User: The target is a type II toxin-antitoxin system VapC family toxin from Chloroflexota.

Target sequence: MTRYLSDTHTLLWYVTANPALTAATRAVIQDRENQVFISAASIWEISIKQRLGKMSPLPEEPDQLLSNAGLLKLDITVEHAMLAGQLPLLHRDPFDRMLVAQAQIENLILITHDEDIGKYDVPTLWL

Starting binder: DLEFLASEEDMRNWTADEVMAFVADIFVDLYEENGGDISLDSLKELVRQYSPAMTDENFEIAMQMIEALYDYFMEDDGDDFYYDQ

Modelled complex:
Amino acid sequence: MTRYLSDTHTLLWYVTANPALTAATRAVIQDRENQVFISAASIWEISIKQRLGKMSPLPEEPDQLLSNAGLLKLDITVEHAMLAGQLPLLHRDPFDRMLVAQAQIENLILITHDEDIGKYDVPTLWL
Amino acid sequence: DLEFLASEEDMRNWTADEVMAFVADIFVDLYEENGGDISLDSLKELVRQYSPAMTDENFEIAMQMIEALYDYFMEDDGDDFYYDQ
Repeated sequence: MTRYLSDTHTLLWYVTANPALTAATRAVIQDRENQVFISAASIWEISIKQRLGKMSPLPEEPDQLLSNAGLLKLDITVEHAMLAGQLPLLHRDPFDRMLVAQAQIENLILITHDEDIGKYDVPTLWL
Repeated sequence: DLEFLASEEDMRNWTADEVMAFVADIFVDLYEENGGDISLDSLKELVRQYSPAMTDENFEIAMQMIEALYDYFMEDDGDDFYYDQ
């Protein structure tokens, strides 16, 4: 059993069946022997972007979307937030910096295609 | 939203998730009210009005988050999410 944290793009590609998510990476997320977490940070990023008109509406409410996909929620703690605020600005996306902090603290492997996330000291997966 | 007004006791017990939600509401509400013409100083001033009701730790988090949201959405326009083929 391996524990993963998905980034926001990976979540969106997974739930919309977008081929930008490779078949090999999709298989890791679909494997019931793995635990794949979605951060509250990704849900808030989606919510903010929808309110600003920068993102299309999702077909389902977030809780139902995650439940139907077999994905686990990861809450944000004060420890997560404080570390995220101290990370170097190697990636300007504050939501992705939160994911890096959470993966470091919770010992999760980040599923991401984003090269800027790879600049941080965090294990990543993209097949 | 007008319904977001919380008591000082409630705000002192906020989790990091609740602080983040509060900051996002401040950012989006001010953005929408001003047609996207907002400044970091105006956002920080709004967060400071709630400082007496927050723990020092939560206030520091709120200020860091409002700065990060401003930088991301106002300077780089943020990445757009579209359902690509």

All structures and outcomes here are computed predictions, and none is measured. What happens to a mutant with E57->F and M65->V?

Expert: It ranks far lower than the starting design. Both positions lie in the binder's fourth helix, where E57 rests against target V78 and M65 has no steady contact. The mutant has no reliable predicted pose, so neither edit can be singled out.

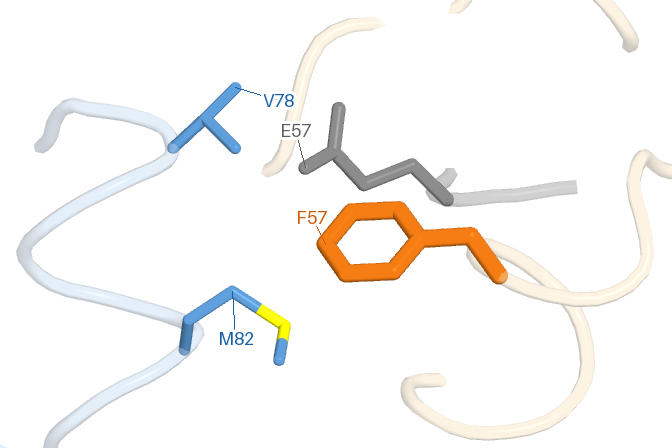
E57->F beside target V78 and M82, with the old side chain gray, the new one orange and the target's residues blue. Here and below, any dashes link polar atoms that lie close in one sampled model; the text goes by what most predictions agree on, which may be fewer bonds.

User: What about A24->G with D80->E?

Expert: This mutant ranks far higher and becomes the best design so far, so both edits carry forward. In the binder's second helix, A24 packs against target I48, whereas glycine only grazes W44 and I48. In the binder's tail, E80 keeps the salt bridge D80 makes with target K54. Losing a methyl group may let the helix settle closer, but the edits are not tested separately.

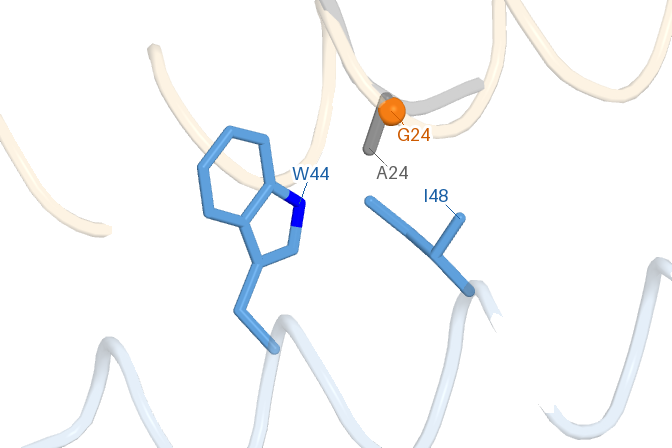
A24->G next to target W44 and I48.

User: How do E57->A and Y83->W fare together?

Expert: They are predicted to be harmless, with no real gain, and are not kept. Alanine gives up a faint contact with target V78. In the tail, Y83 lies against target M55, while tryptophan spreads over T16 and S56 through P59 and hydrogen bonds to the P57 backbone. Binder D71 also loses its salt bridge to target R92, so gains and losses may offset each other.

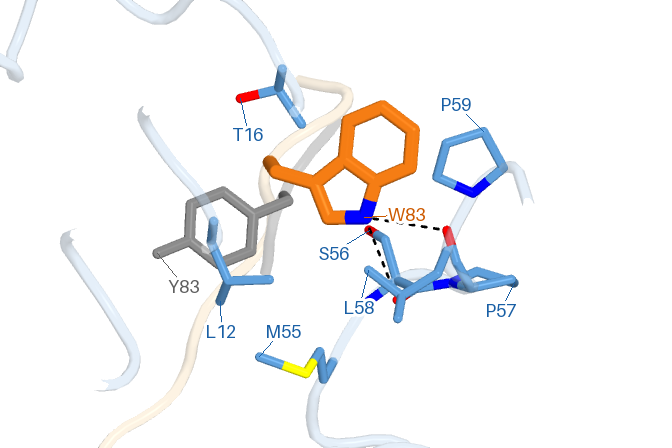
Y83->W with target L12, T16 and M55 through P59.

User: What does F73->N do?

Expert: It is predicted to be very harmful. F73, in the fourth helix, nestles among target I48, K49, L52, K54 and F95, and with asparagine no dependable pose emerges. A small polar amide is probably a poor substitute for a ring among hydrophobic side chains and lysine stems.

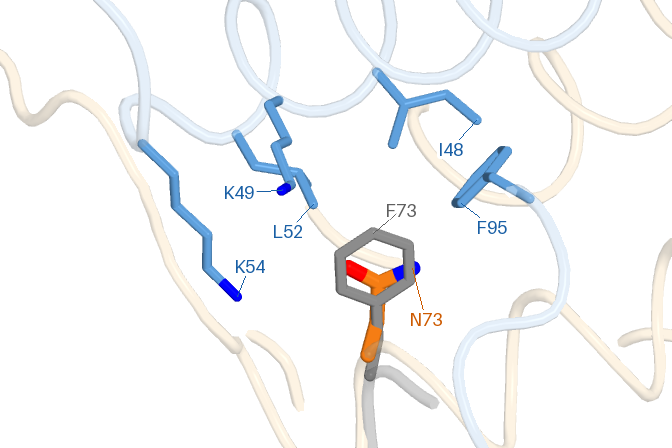
F73->N amid target I48, K49, L52, K54 and F95.

User: And G24->W?

Expert: The mutant ranks far below the best design so far. Glycine just brushes target W44 and I48, and with tryptophan the complex cannot be modelled with confidence. The likely reason is that this face of the helix leaves no room for a large ring system.

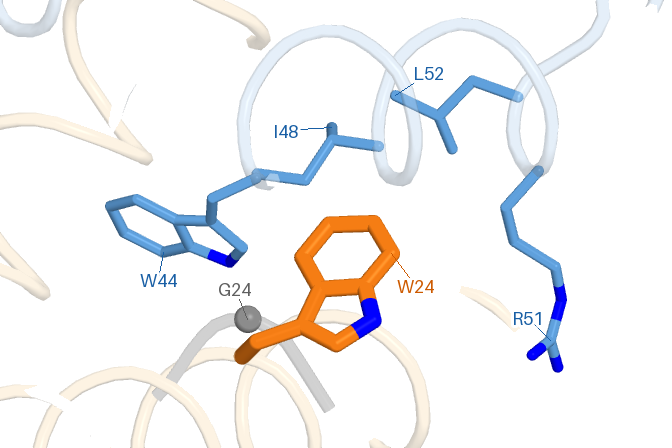
G24->W near target W44, I48, R51 and L52.

User: What comes of F81->W, in the tail?

Expert: The ranking is about the same, and F81 stays. Phenylalanine touches target H9, L12 and M55, while tryptophan lies against K49 instead, and binder D71 loses its bridge to target R92. Changing partners at so little cost suggests that this tail residue is no fixed anchor.

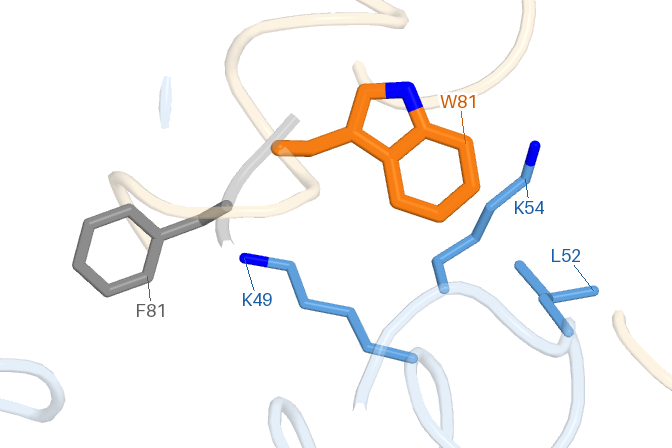
F81->W with target K49, L52 and K54, the old binder laid onto the new pose.

User: How about A16->R with I61->V?

Expert: Together they are predicted to be very harmful. A16, in the second helix, sits against target I76, T77 and V78, and I61, in the fourth, against V78 and A81. The mutant yields no trustworthy pose. Arginine might crowd the spot alanine fills, or valine might leave a gap, and this pair cannot separate the two.

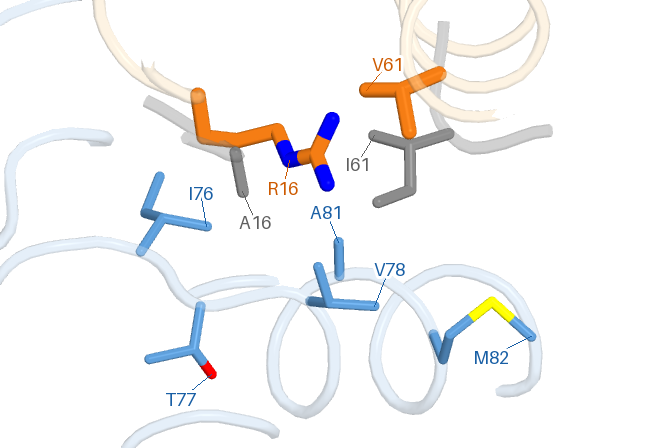
A16->R and I61->V beside target I76, T77, V78, A81 and M82.

User: What happens with D17->I?

Expert: It ranks lower. Binder D17, in the second helix, lies close to the like charge of target D75, but it also touches I76 and hydrogen bonds to that residue's backbone. Isoleucine removes the charge and keeps only the contact with D75. Losing the hydrogen bond plausibly outweighs the relief from repulsion.

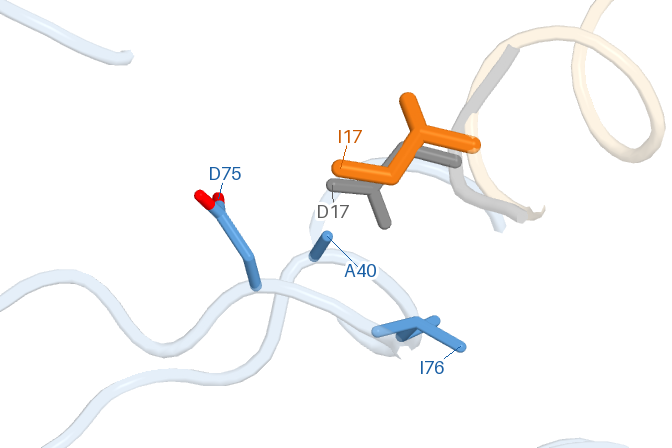
D17->I next to target A40, D75 and I76.

User: And L69->V?

Expert: The prediction is that it is harmful. From the fourth helix, L69 reaches target W44, I48 and F95, whereas valine only skims F95. The shorter side chain seems to underfill this hydrophobic patch, and valine is also less suited to a helix.

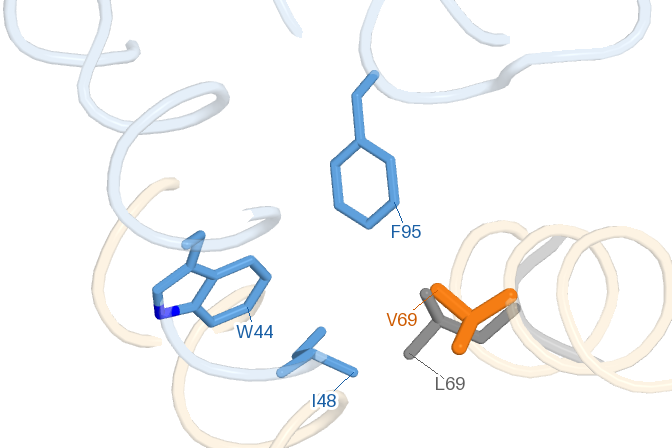
L69->V facing target W44, I48 and F95.

User: What is the effect of E80->S?

Expert: It is predicted to be harmless, though no better, so E80 remains. The salt bridge to target K54 disappears, and serine makes only a glancing contact with K49. That bridge therefore appears to contribute little.

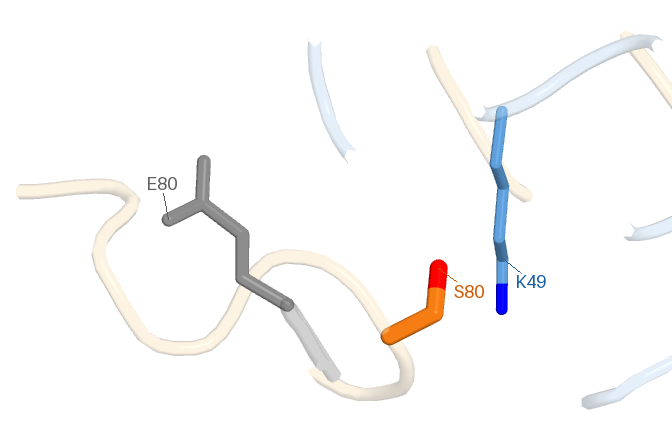
E80->S near target K49, the old binder laid onto the new pose.

User: How does F73->G fare?

Expert: It ranks far lower. Glycine removes the ring that rests on target I48, K49, L52, K54 and F95, and no convincing pose remains. Since asparagine fares as badly, the position probably needs nonpolar bulk.

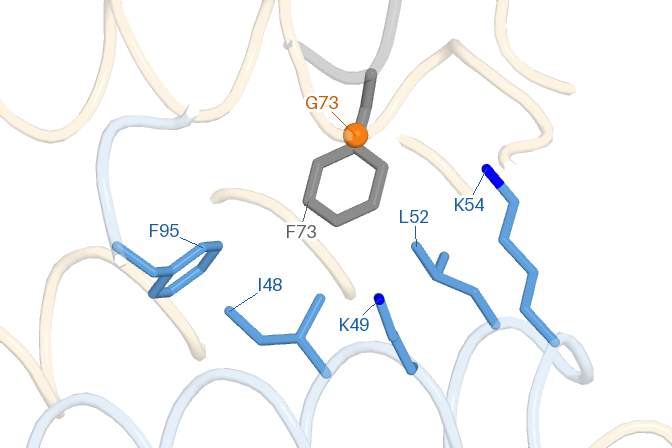
F73->G among target I48, K49, L52, K54 and F95.

User: What about L69->M?

Expert: This edit is predicted to be very harmful. Methionine retains leucine's contacts with target W44 and I48 but loses F95. Both it and valine cover only part of the patch, which suggests that leucine's shape matters as well as its hydrophobicity. The contacts do not explain why methionine costs more.

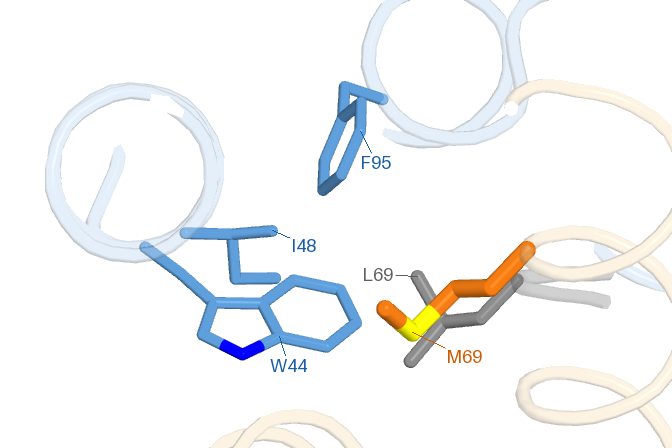
L69->M facing target W44, I48 and F95.

User: And D17->N?

Expert: It is predicted to be helpful, and this mutant becomes the best design so far. Asparagine keeps the hydrogen bond to the backbone of target I76 and forms another with target D75, where aspartate places a like charge. Isoleucine is also neutral but makes neither bond, so the gain likely comes from dropping the charge while keeping a polar group.

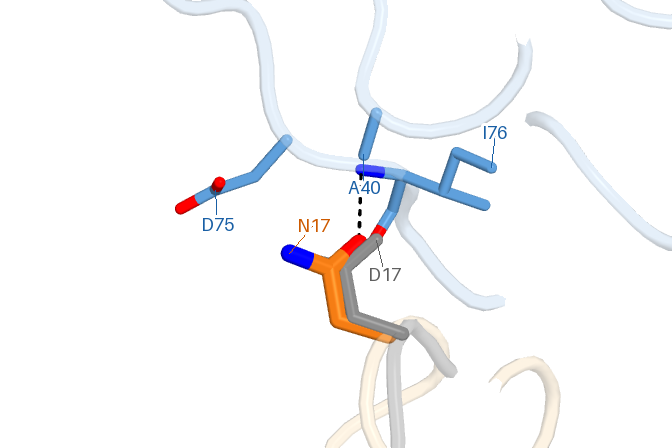
D17->N next to target A40, D75 and I76.

User: What do Q64->Y and Y72->M do together?

Expert: The mutant ranks far lower. Both lie in the fourth helix. Q64 hydrogen bonds to the backbone of target A81, while tyrosine bonds to the P94 backbone and touches A84 and G85. Y72 hydrogen bonds to target K49 and packs against it, D93, P94 and F95, while methionine meets only E45 and F95. The binder's N17 and D29 also lose their polar links to target D75 and R51. Removing Y72's ring and hydroxyl is a plausible cause, but neither edit is isolated.

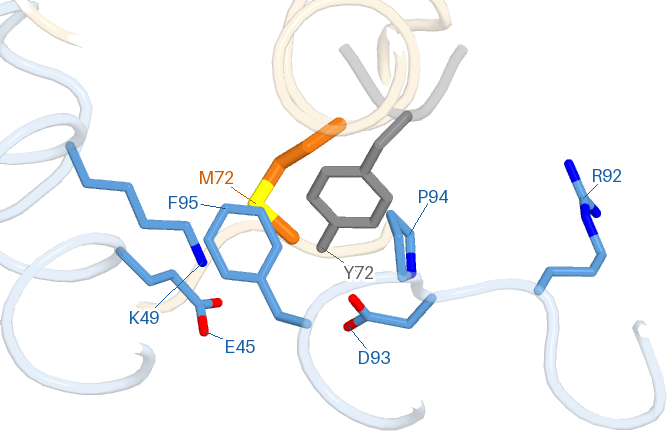
Y72->M with target E45, K49 and R92 through F95.

User: What about I61->V with E75->Y?

Expert: The ranking hardly moves, and neither edit is kept. Valine holds on to target A81 but loses M82. Binder E75, in a loop, has no steady contact, and tyrosine there just grazes target R92. Valine's being tolerated here hints that A16->R is the costly edit in the earlier pair, though the accompanying changes differ.

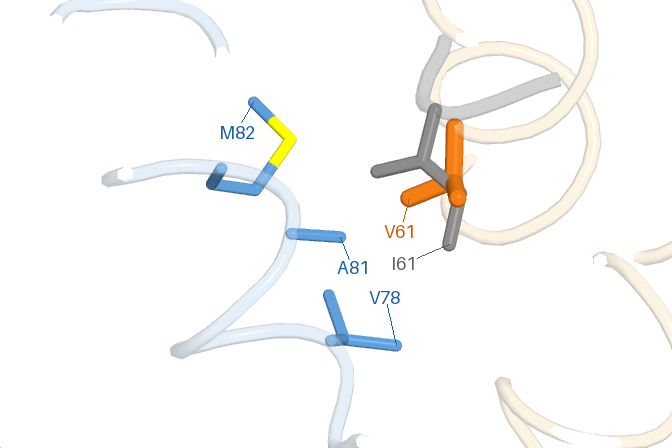
I61->V beside target V78, A81 and M82.

User: And E75->V alone?

Expert: It is predicted to be harmless but brings no gain, so it is dropped. Neither side chain engages the target steadily. Elsewhere, binder Q64 loses its hydrogen bond to target A81, and binder Y72 its packing against target K49, at no evident cost.

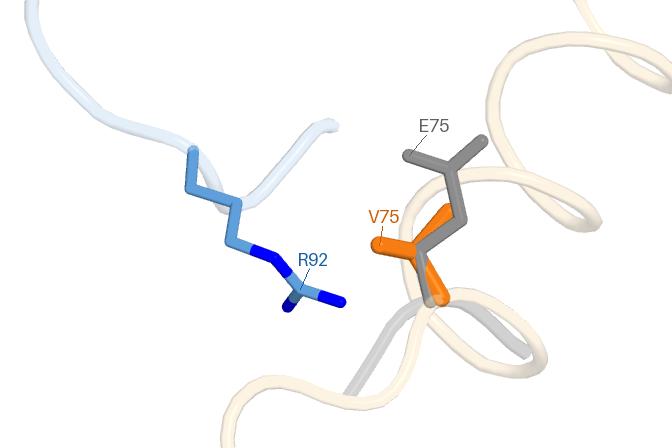
E75->V near target R92.

User: What if D1->S accompanies E75->V?

Expert: That mutant ranks about level with the best design so far and is not adopted. Neither the binder's first residue nor its position 75 has a lasting target contact, before or after. The hydrogen bond from binder Q64 to target A81 is again absent, so it looks dispensable.

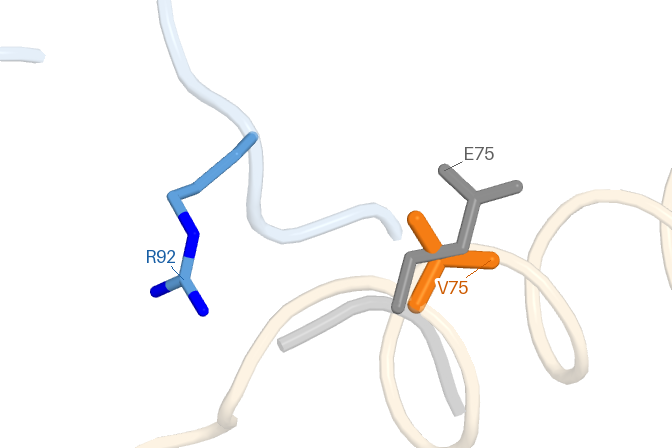
E75->V in the double mutant, near target R92.

User: How does E60->K fare?

Expert: The charge reversal is predicted to be harmless, with no advantage, and E60 stays. In the fourth helix, both side chains lean on target M82. That contact probably uses their carbon stems, leaving the charge at the tip unimportant.

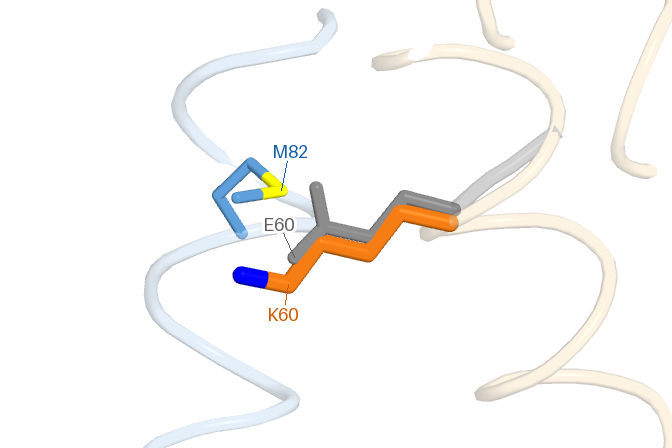
E60->K beside target M82.

User: And D84->N?

Expert: The ranking is essentially unchanged, so the edit is left out. Near the end of the binder's tail, neither aspartate nor asparagine makes a steady contact, so the charge seems to have little to act on.

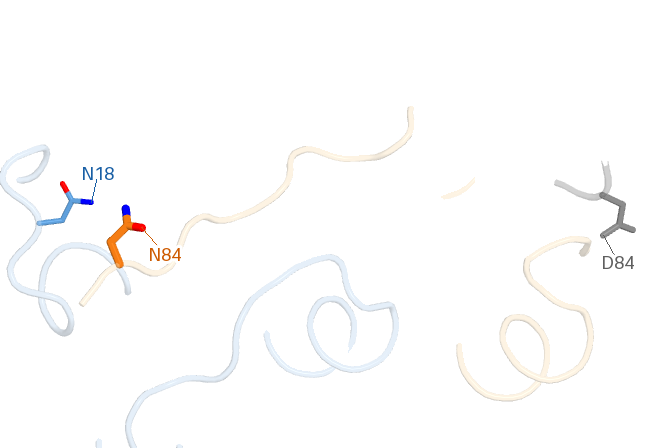
D84->N with target N18, the old binder laid onto the new pose.

User: Which design is best overall, and what does this target want from a binder?

Expert: The best design carries D17->N, A24->G and D80->E. It ranks far higher than the start, and its interface is predicted with confidence.

Final binder: DLEFLASEEDMRNWTANEVMAFVGDIFVDLYEENGGDISLDSLKELVRQYSPAMTDENFEIAMQMIEALYDYFMEDDGDEFYYDQ

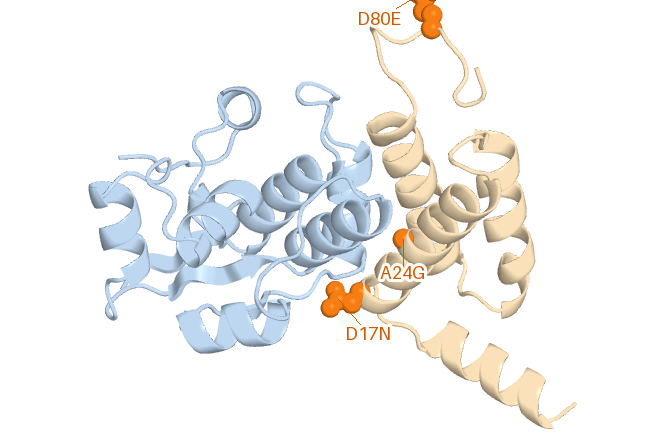
The whole final complex, with the target pale blue, the binder pale orange and the side chains that differ from the start as orange spheres.

The predictions favor a binder whose second and fourth helices cover the hydrophobic surface of target W44, I48, L52 and F95. The clearest needs are a large nonpolar side chain such as phenylalanine at binder position 73 and leucine at 69. Binder Y72 is probably worth keeping against target K49 and D93 through F95. On the second helix, the predictions favor a very small residue at 24, probably a small one at 16, and a neutral amide at 17 that can hydrogen bond to target D75 and the I76 backbone. Binder M20 on target W44 and the salt bridges from binder D25 and D29 to target R51 complete this face, though no edit tests them.

The changes to avoid are bulk at binder position 24, small residues at 73, valine or methionine at 69, and an acidic or purely hydrophobic side chain at 17. Binder positions 60 and 75 and the tail tolerate the edits tried, and extra contacts from the tail bring no clear predicted gain.